# Side-chain swaps in an antibody Fv against a bacterial carrier domain-containing protein

A phenylalanine on a helix, with aliphatic residues on one side and acidic residues on the other, marked the binding site on the target, a bacterial carrier domain-containing protein. All structures and changes in binding were computed predictions, not laboratory measurements.

Target sequence: MLEQIIKNYLVNTKGKDPALFEDPTLQVSALGLDSLDMVEMLFEIEDRCGFQLPDPTRYPQMSFRDMLADIEAAIREHNNGELPELSLEENK

Starting Fv, numbered sequentially along each chain: VH: EVQLVESGGGLIQPGGSLRLSCAASGFTISDNRMSWVRQAPGKGLEWVSVIVYADIALYADSVKGRFTISRDNSKNTLYLQMNSLRAEDTAVYYCARNVLPSRKLVWGQGTTVTVSS VL: DIQLTQSPSFLSASVGDRVTITCRASQGNSRFLAWYQQKPGKAPKLLIYAADNLESGVPSRFSGSGSGTEFTLTISSLQPEDFATYYCLHVSYLLTFGLGTKVEIK

Here is the predicted structure of the unmutated complex.
């Protein structure tokens, strides 16, 4: 559940309004995240998938949907085109 | 087997420069969260710098503007360029790998930098 | 930035004693808290990672516990080779170290 992991981080940790995600054209830049916020967001995913994801510095120039697709593509590339089941809870 | 070997330390006068190297084997540096950590004689451990992605590097306030972390993926080697060295930079310097998903650190034996008149 | 307060700074104990060292984080849910042992002239050695996971090859007398802002390292029966300095470490995109606890022979 990649999308849900990211939304949970943005809402619960960064205090973003859940209503933002009702807009299908939402831009990452509209989320008000600095580069450290982006790093922390990716760390939530990396802890679940077990490998480092691509540099997030280009994501402010993308839509939220395109960012999700880019992260998903990176996960699939690492797993031979497969998208593994990601838990909402961290692996130990 | 995973190994990290630090090198490039030595004796230098204040204001001088040194470049530390950390040769990695058993994993790919570019795919990993990498840090430099130091320990001054008789003191505790202190974080110095981290490189987490190709373009994101962070520094402790005490070294910001003087030290630069970088890596050369073709040599699987992490670097720390240290400029404008001060006596308080005297320490053993370790490079460290933050292993996923556990976030445990693996580091080498260290290289010693002594900054003295 | 997270800060770690490690206590005690210094501890005197006998072989066979149960030893407990505490690490308090200034903020956050900091389950990525690790414990390291260091002897003079040696690099630090990992004991416990992610609060309560024993590193391979570390004796079972070492254990970690805690969550949130309070963490402990316990040595159930102190051995002669356990006299060392112990550090807690929080692992994020940057690393934060406690100041250490020196464990000496009483």
């Amino acid at each position: 559940m990649l999308e849900q992991i990211i939304k949970n981080y943005l809402v619960n940790t960064k205090g973003k309004d859940p209503a933002l995600f009702e807009d299908p054209t939402l831009q990452v830049s509209a989320l008000g995240l600095d580069s450290l916020d982006m790093v922390e967001m990716l760390f939530e995913i990396e802890d679940r998938c077990g490998f480092q994801l691509p540099d997030p510095t280009r994501y402010p120039q993308m839509s939220f949907r395109d960012m999700l697709a880019d992260i998903e593509a990176a996960i699939r590339e690492h797993n031979n085109g497969e998208l593994p089941e990601l838990s909402l809870e961290e692996n130990k | 087997e995973v190994q990290l070997v630090e090198s490039g330390g030595g004796l230098i006068q204040p204001g001088g420069s040194l470049r530390l190297s950390c040769a990695a084997s058993g994993f790919t540096i570019s795919d990993n969260r990498m840090s430099w950590v130091r320990q001054a004689p008789g003191k505790g451990l202190e974080w110095v710098s981290v490189i987490v992605y190709a373009d994101i590097a962070l520094y402790a306030d005490s070294v910001k503007g003087r030290f630069t972390i970088s890596r050369d993926n073709s040599k699987n080697t992490l670097y720390l360029q240290m400029n404008s060295l001060r006596a308080e930079d005297t320490a053993v310097y370790y490079c460290a790998r933050n292993v996923l998903p556990s976030r445990k650190l693996v580091w080498g034996q260290g290289t010693t930098v002594t900054v003295s008149s | 930035d997270i800060q770690l307060t490690q206590s005690p700074s210094f501890l005197s104990a006998s072989v066979g004693d149960r030893v407990t060292i505490t690490c308090r984080a200034s903020q956050g849910n900091s389950r990525f808290l690790a414990w390291y042992q260091q002897k003079p002239g040696k690099a630090p050695k990992l004991l416990i990672y992610a609060a309560d996971n024993l590193e391979s090859g570390v004796p079972s007398r070492f254990s970690g516990s805690g969550s949130g802002t309070e963490f402990t390292l316990t040595i159930s029966s102190l051995q002669p080779e356990d006299f060392a300095t112990y550090y807690c470490l929080h692992v994020s995109y940057l690393l934060t170290f406690g100041l250490g606890t020196k464990v000496e022979i009483k």

In the starting model, target Phe43 was contacted by heavy-chain Arg33, heavy-chain Tyr53 and light-chain Tyr93. Heavy-chain Arg33 formed salt bridges with target Glu46 and Asp47, and heavy-chain Arg103 also paired with Asp47. In each round, a script made one swap in the incumbent, the best design up to that point.

Round 1. According to the model, heavy-chain L58F likely diminished binding greatly. Leu58, in CDR-H2, had rested against target Leu36, whereas the variant could not be placed reliably on the target. The larger ring may not have fitted these surroundings, and the starting design remained the incumbent.

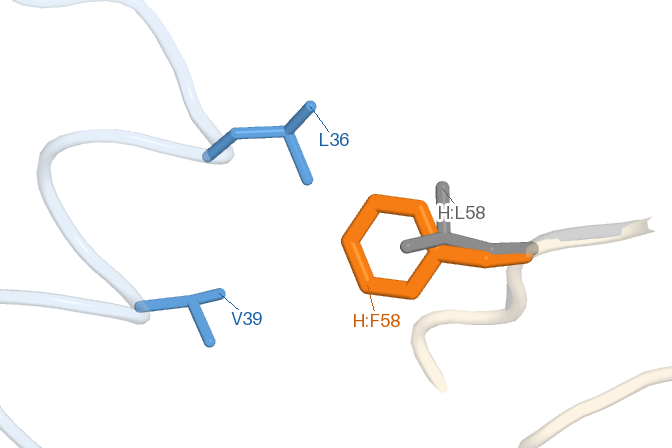
Heavy-chain L58F overlaid on the earlier pose, with the old side chain gray, the new one orange, and target Leu36 and Val39 blue. Dashes in these pictures mark polar contacts in a single prediction; the text goes by what most predictions agree on, which may be fewer bonds.

Round 2. Relative to the incumbent, heavy-chain N32F made the Fv a poorer predicted binder. Asn32, in CDR-H1, had only grazed target Gln52, and the variant gave no dependable pose. So marginal a contact did not explain the decline, and the swap was dropped.

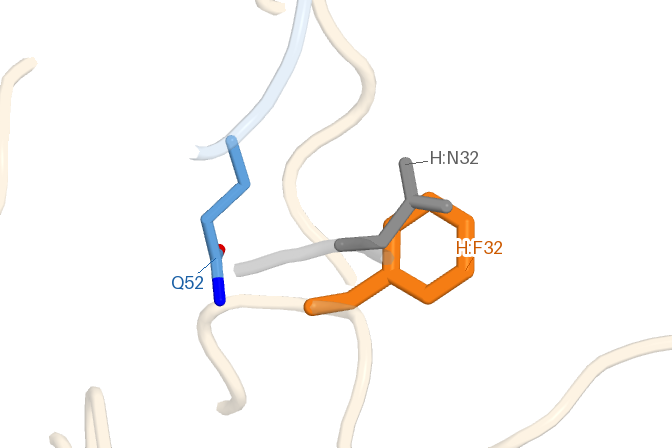
Heavy-chain N32F beside target Gln52.

Round 3. The expected effect of light-chain N53D on affinity was detrimental. Asn53, in CDR-L2, had no consistent contact with the target, and the variant's placement was uncertain. Added negative charge may have been unfavorable near an acidic target, although no contact showed this. Asn53 was retained.

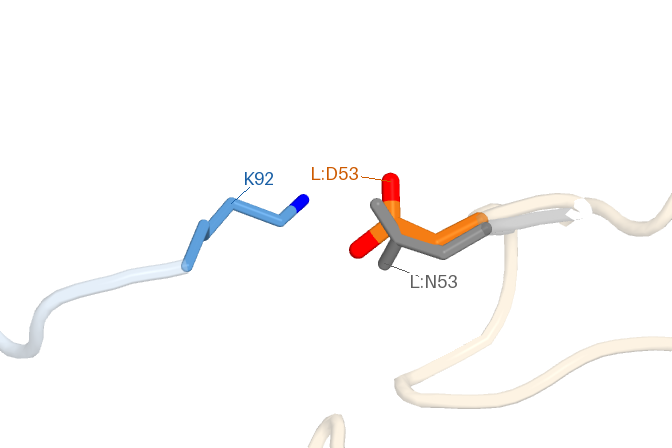
Light-chain N53D overlaid on the earlier pose, near target Lys92.

Round 4. When heavy-chain L100I was modeled, the complex was stabilized. Leu100, in CDR-H3, had lain against target Gly50, Phe51 and Gln52. Isoleucine kept these loop contacts and also reached target Glu46, while heavy-chain Arg103 gained packing against target Phe43. Moving the side-chain branch nearer the backbone probably improved the fit without changing size or polarity. This variant became the incumbent.

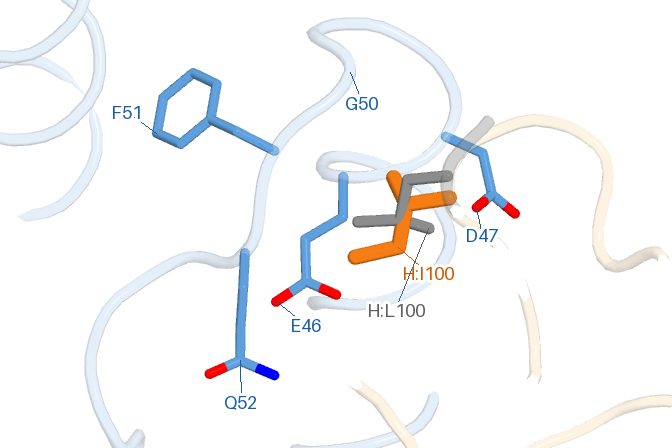
Heavy-chain L100I with target Glu46, Asp47, Gly50, Phe51 and Gln52.

Round 5. Versus the incumbent, the light-chain F32R variant was predicted to be a much weaker binder. Phe32, in CDR-L1, had only brushed target Glu44 and Asp47 in the incumbent, and arginine formed salt bridges with both. Heavy-chain Val52 and Pro101 gained packing as well. These apparently favorable contacts did not account for the result, and the swap was rejected.

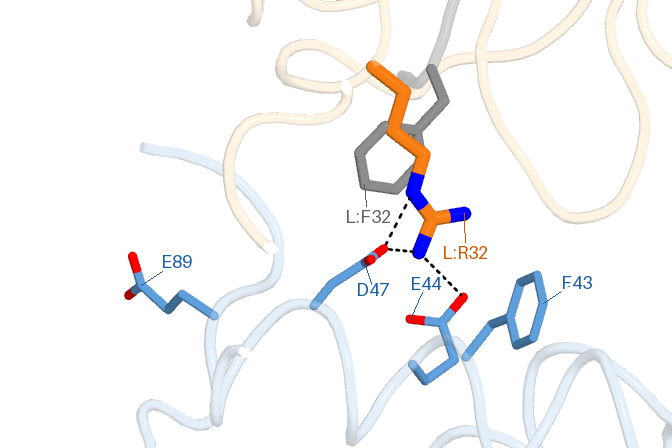
Light-chain F32R with target Phe43, Glu44, Asp47 and Glu89.

Round 6. The model indicated that heavy-chain I100Q likely weakened binding sharply. Isoleucine had fitted against target Glu46 and the loop from Gly50 to Gln52, but no reliable complex emerged with glutamine. A flexible, polar side chain was presumably a poor substitute for compact hydrophobic packing. Ile100 stayed.

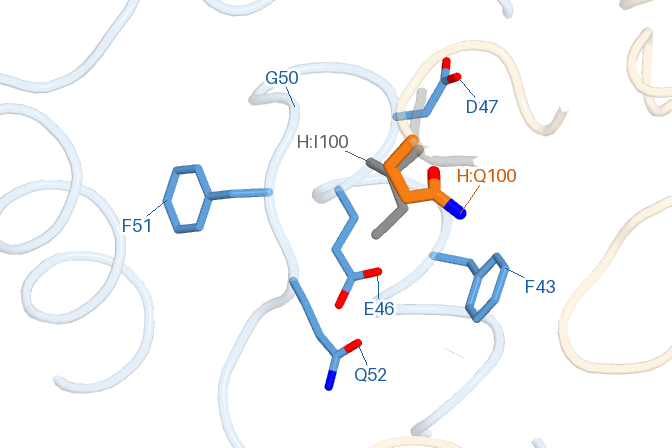
Heavy-chain I100Q with target Glu46, Gly50, Phe51, Gln52 and their neighbors.

Round 7. Light-chain F32H left the Fv about equivalent to the incumbent as a predicted binder. Histidine exchanged glancing contacts with target Glu44 and Asp47 for a hydrogen bond to target Glu90. Together with round 5, this suggested that the position accepted a ring more readily than a long, charged side chain. The swap was not carried forward.

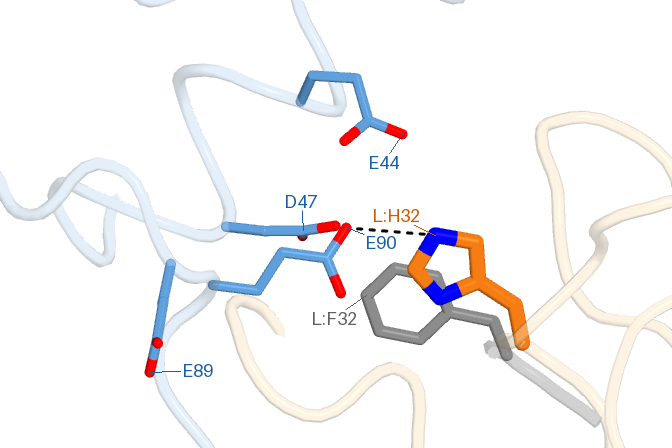
Light-chain F32H with target Glu44, Asp47, Glu89 and Glu90.

Round 8. The computed effect of heavy-chain R103A on affinity was strongly detrimental. In the incumbent, this CDR-H3 arginine leaned on target Phe43 and Asp47 and formed salt bridges with Glu44 and Asp47. Alanine offered neither the reach nor the charge, which probably explained why the variant found no convincing pose. It was discarded.

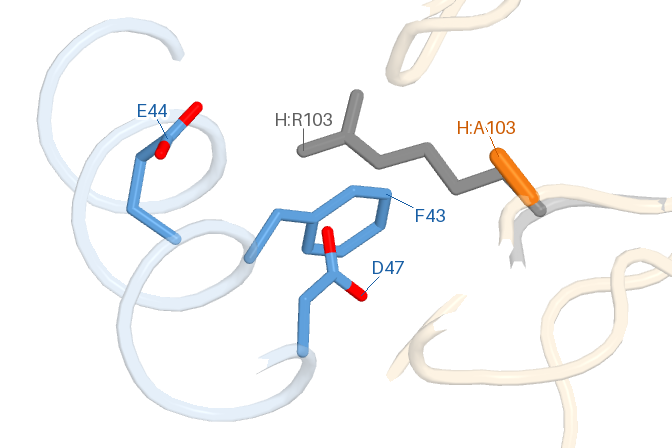
Heavy-chain R103A overlaid on the earlier pose, with target Phe43, Glu44 and Asp47.

Round 9. With heavy-chain A54P, the modeled complex was greatly destabilized. Proline sat more closely against target Asp55 than alanine had, and heavy-chain Val52 gained contact with target Phe43. However, heavy-chain Tyr53 lost its packing against target Val39, Leu42 and Phe43. The constrained backbone may have reshaped CDR-H2 at the tyrosine's expense. Ala54 was kept.

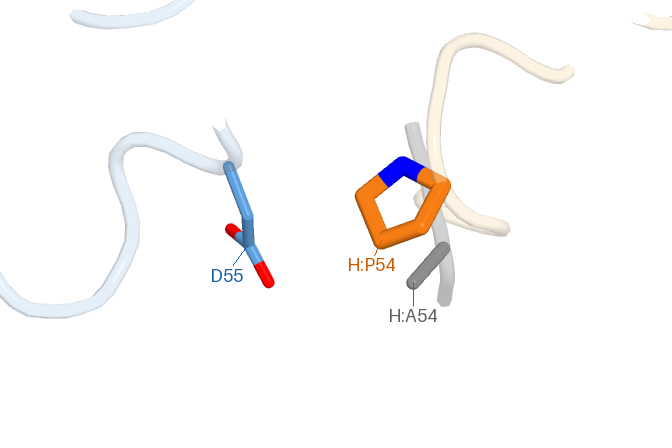
Heavy-chain A54P beside target Asp55.

Round 10. The heavy-chain R33Y variant was expected to bind far more weakly than the incumbent. Tyrosine at this CDR-H1 position still met target Phe43 and made hydrogen bonds with Glu46 and Gln52, but the salt bridges to Glu46 and Asp47 disappeared. Heavy-chain Tyr53 and Ile100 also lost some of their earlier contacts. Neutral hydrogen bonds apparently could not replace charge pairing at this acidic patch, and Arg33 remained.

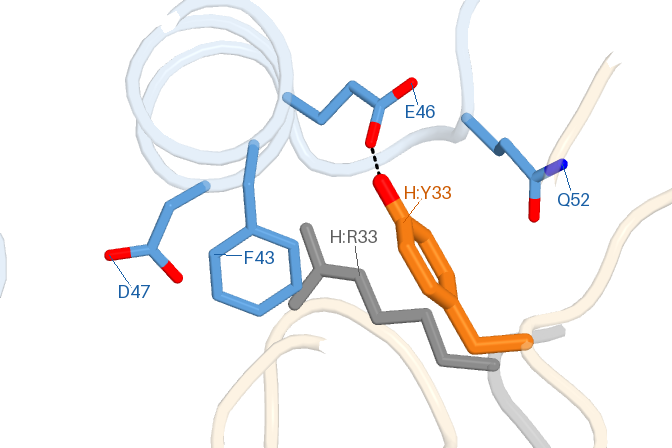
Heavy-chain R33Y with target Phe43, Glu46, Asp47 and Gln52.

Round 11. By the model's account, heavy-chain I100G likely reduced binding severely. The isoleucine's packing shrank to a faint contact with target Gly50, and target Asp47 lost both its salt bridge with heavy-chain Arg33 and its contact with heavy-chain Pro101. Removing the side chain probably left a gap and loosened CDR-H3. The incumbent stood.

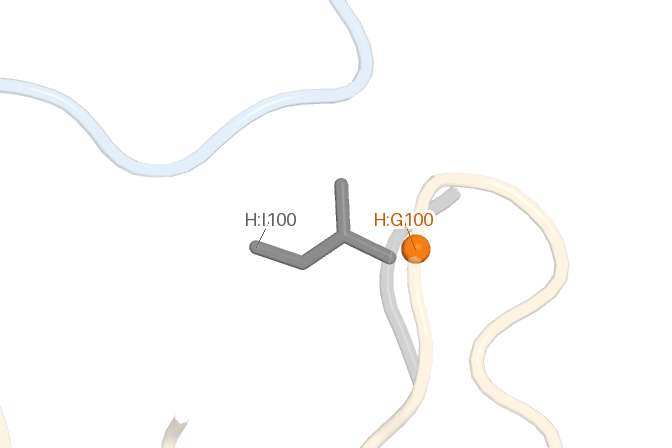
Heavy-chain I100G, with the old binder overlaid on the new pose and no target residue near enough to draw.

Round 12. Compared with the incumbent, heavy-chain I100Y made the Fv a far poorer predicted binder. The variant had no trustworthy pose from which to read contacts and was set aside. Tyrosine may have been too bulky for the space beside target Gly50 and Phe51. With the glutamine and glycine results, this pointed to a need for a medium-sized aliphatic residue.

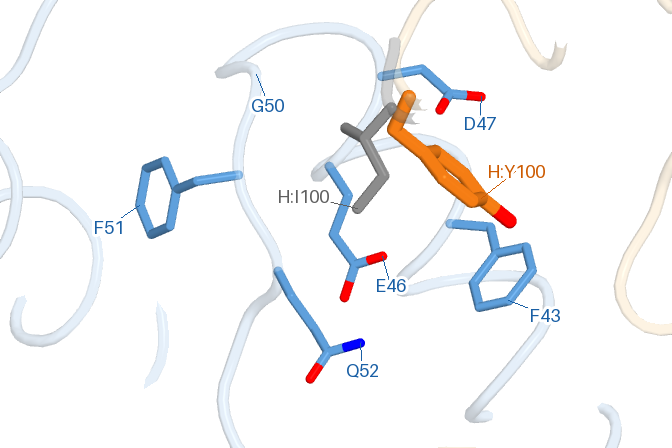
Heavy-chain I100Y overlaid on the earlier pose, with target Glu46, Gly50, Phe51, Gln52 and their neighbors.

Round 13. The predicted effect of heavy-chain R103K on affinity was highly unfavorable. Lysine preserved the charge, yet the variant could not be positioned with confidence. Charge alone therefore seemed insufficient: arginine's flat guanidinium group may have been needed to span target Glu44 and Asp47 while the side chain lay against Phe43. Arg103 was retained.

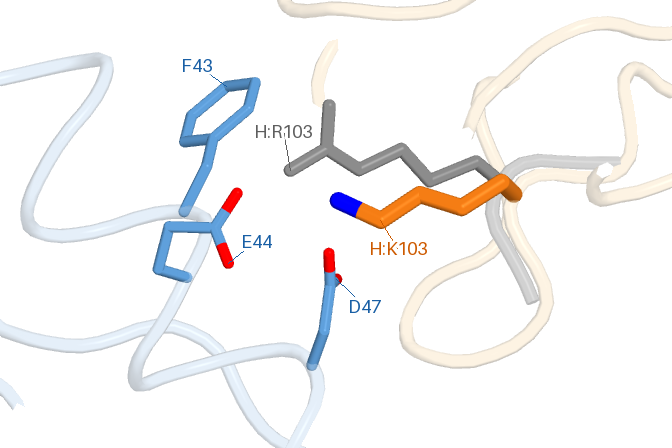
Heavy-chain R103K overlaid on the earlier pose, with target Phe43, Glu44 and Asp47.

Round 14. When light-chain Y93F was modeled, the complex was destabilized. Both rings at this CDR-L3 position covered target Leu36, Val39, Glu40 and Phe43. Elsewhere, heavy-chain Val52 gained contact with target Phe43, while heavy-chain Tyr53 and Ile56 parted from target Leu53 and Thr57, respectively. The local contacts offered no explanation, though the Fv may have shifted. The swap was dropped.

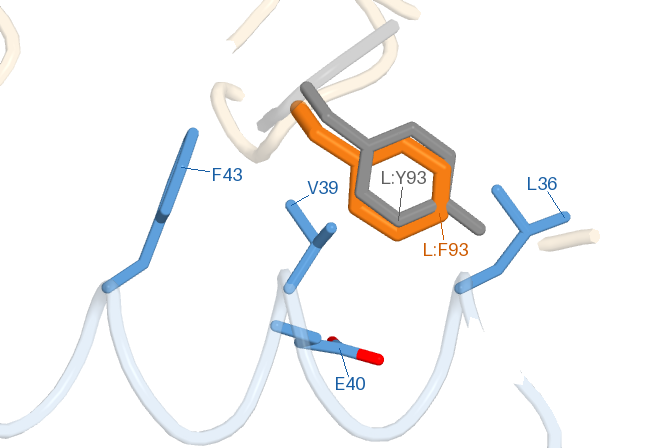
Light-chain Y93F with target Leu36, Val39, Glu40 and Phe43.

Round 15. Against the incumbent, the light-chain R31Y variant was computed to be much the weaker binder. Arg31, in CDR-L1, had paired with target Glu90 in the starting model but scarcely reached it in the incumbent. The variant lacked a reliable pose and was rejected. Lost attraction to the target's acidic tail was a possible cause.

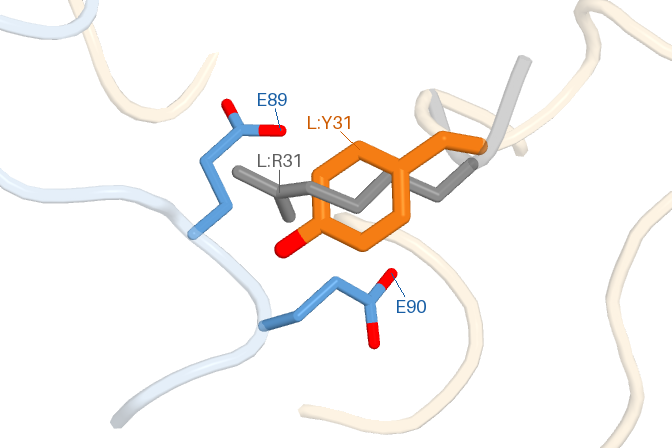
Light-chain R31Y overlaid on the earlier pose, with target Glu89 and Glu90.

Round 16. According to the model, light-chain Y93P likely enhanced binding. Proline preserved the tyrosine's contacts with target Leu36, Val39, Glu40 and Phe43, and heavy-chain Val52 gained packing against target Val39 and Phe43. The compact, rigid residue may have let the helix settle closer. The gain came even though heavy-chain Leu58 drew away from target Leu36 and light-chain Arg31 approached the like-charged target Arg48. The variant became the incumbent.

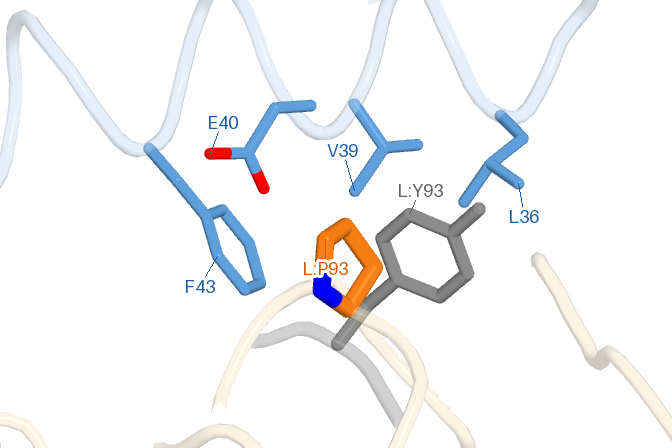
Light-chain Y93P with target Leu36, Val39, Glu40 and Phe43.

Round 17. Relative to the new incumbent, heavy-chain L58F made the Fv a better predicted binder. Leucine now hardly reached target Leu36, whereas phenylalanine lay against target Ser35, Leu36 and Val39. The same swap had fared badly in round 1. Shrinking light-chain residue 93, which shared this hydrophobic patch, may have made room for the ring, although heavy-chain L100I had also been added in between. The swap was carried forward.

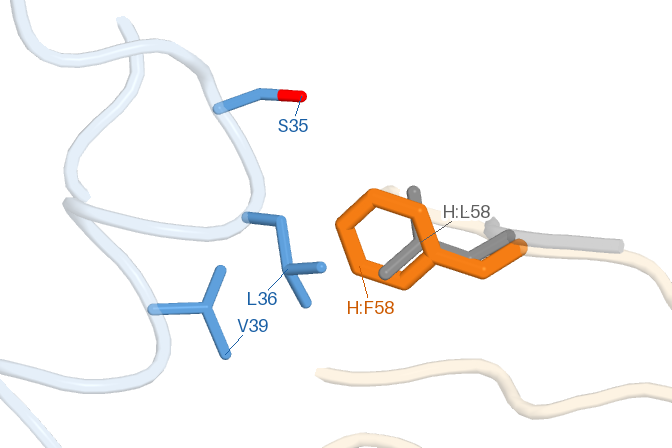
Heavy-chain L58F with target Ser35, Leu36 and Val39.

Round 18. The expected effect of heavy-chain Y53W on affinity was detrimental. Tryptophan kept the hydrogen bond to target Glu46 and the packing along the helix, but lost contact with target Leu53, Pro54 and Asp55. The backbone hydrogen bond between heavy-chain Ala54 and target Asp55 also vanished, and heavy-chain Val52 and Ile56 left target Val39. The larger ring probably displaced CDR-H2, and Tyr53 was kept.

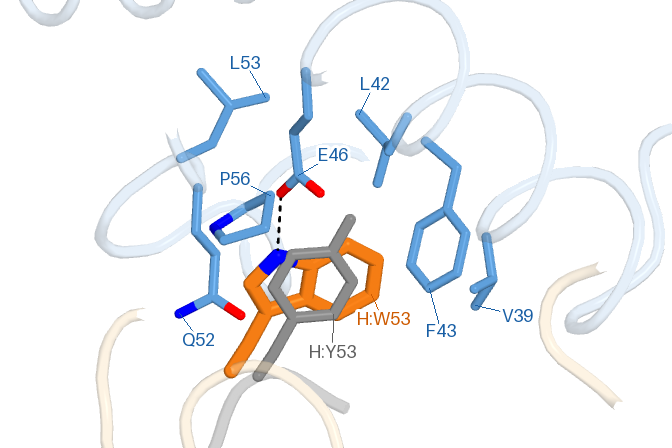
Heavy-chain Y53W with target Val39, Leu42, Phe43, Glu46, Gln52, Leu53 and Pro56.

The best design overall combined heavy-chain L58F/L100I with light-chain Y93P. It was predicted to bind far better than the starting Fv, and its interface was modeled with confidence.

Final Fv: VH: EVQLVESGGGLIQPGGSLRLSCAASGFTISDNRMSWVRQAPGKGLEWVSVIVYADIAFYADSVKGRFTISRDNSKNTLYLQMNSLRAEDTAVYYCARNVIPSRKLVWGQGTTVTVSS VL: DIQLTQSPSFLSASVGDRVTITCRASQGNSRFLAWYQQKPGKAPKLLIYAADNLESGVPSRFSGSGSGTEFTLTISSLQPEDFATYYCLHVSPLLTFGLGTKVEIK

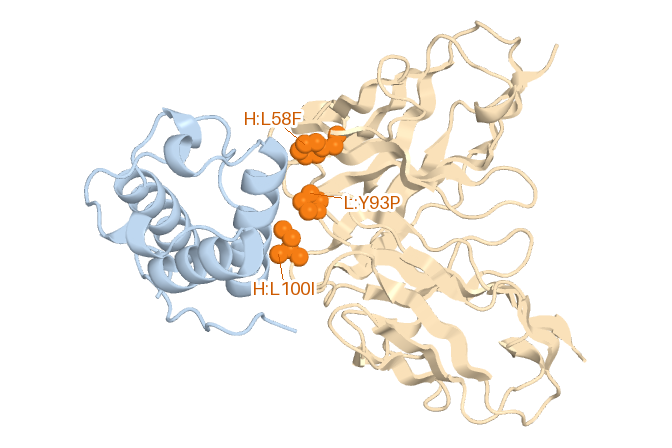
The final complex, with the target pale blue, the Fv pale orange, and heavy-chain L58F/L100I and light-chain Y93P as orange spheres.

Overall, the predictions favored a binder that surrounded target Phe43 with close packing on one side and positive charge on the other. Heavy-chain Tyr53 spanned the target's helix and following loop and hydrogen-bonded to Glu46. Arginines at heavy-chain positions 33 and 103 engaged the patch formed by target Glu44, Glu46 and Asp47, while light-chain Arg31 paired with target Glu90. The target loop from Gly50 to Gln52 was best matched by isoleucine at heavy-chain position 100. Target Leu36 and Val39 were best covered by a compact proline at light-chain position 93 and a phenylalanine at heavy-chain position 58, the latter favored only once the other swaps were present.

The predictions disfavored replacing those arginines, even with lysine at heavy-chain position 103, and placing a polar, bulky or minimal residue at heavy-chain position 100. They also went against enlarging heavy-chain Tyr53 or following it with proline, and against the peripheral swaps heavy-chain N32F and light-chain N53D. Arginine at light-chain position 32 was likewise one to avoid, showing that new salt bridges alone did not ensure better predicted binding.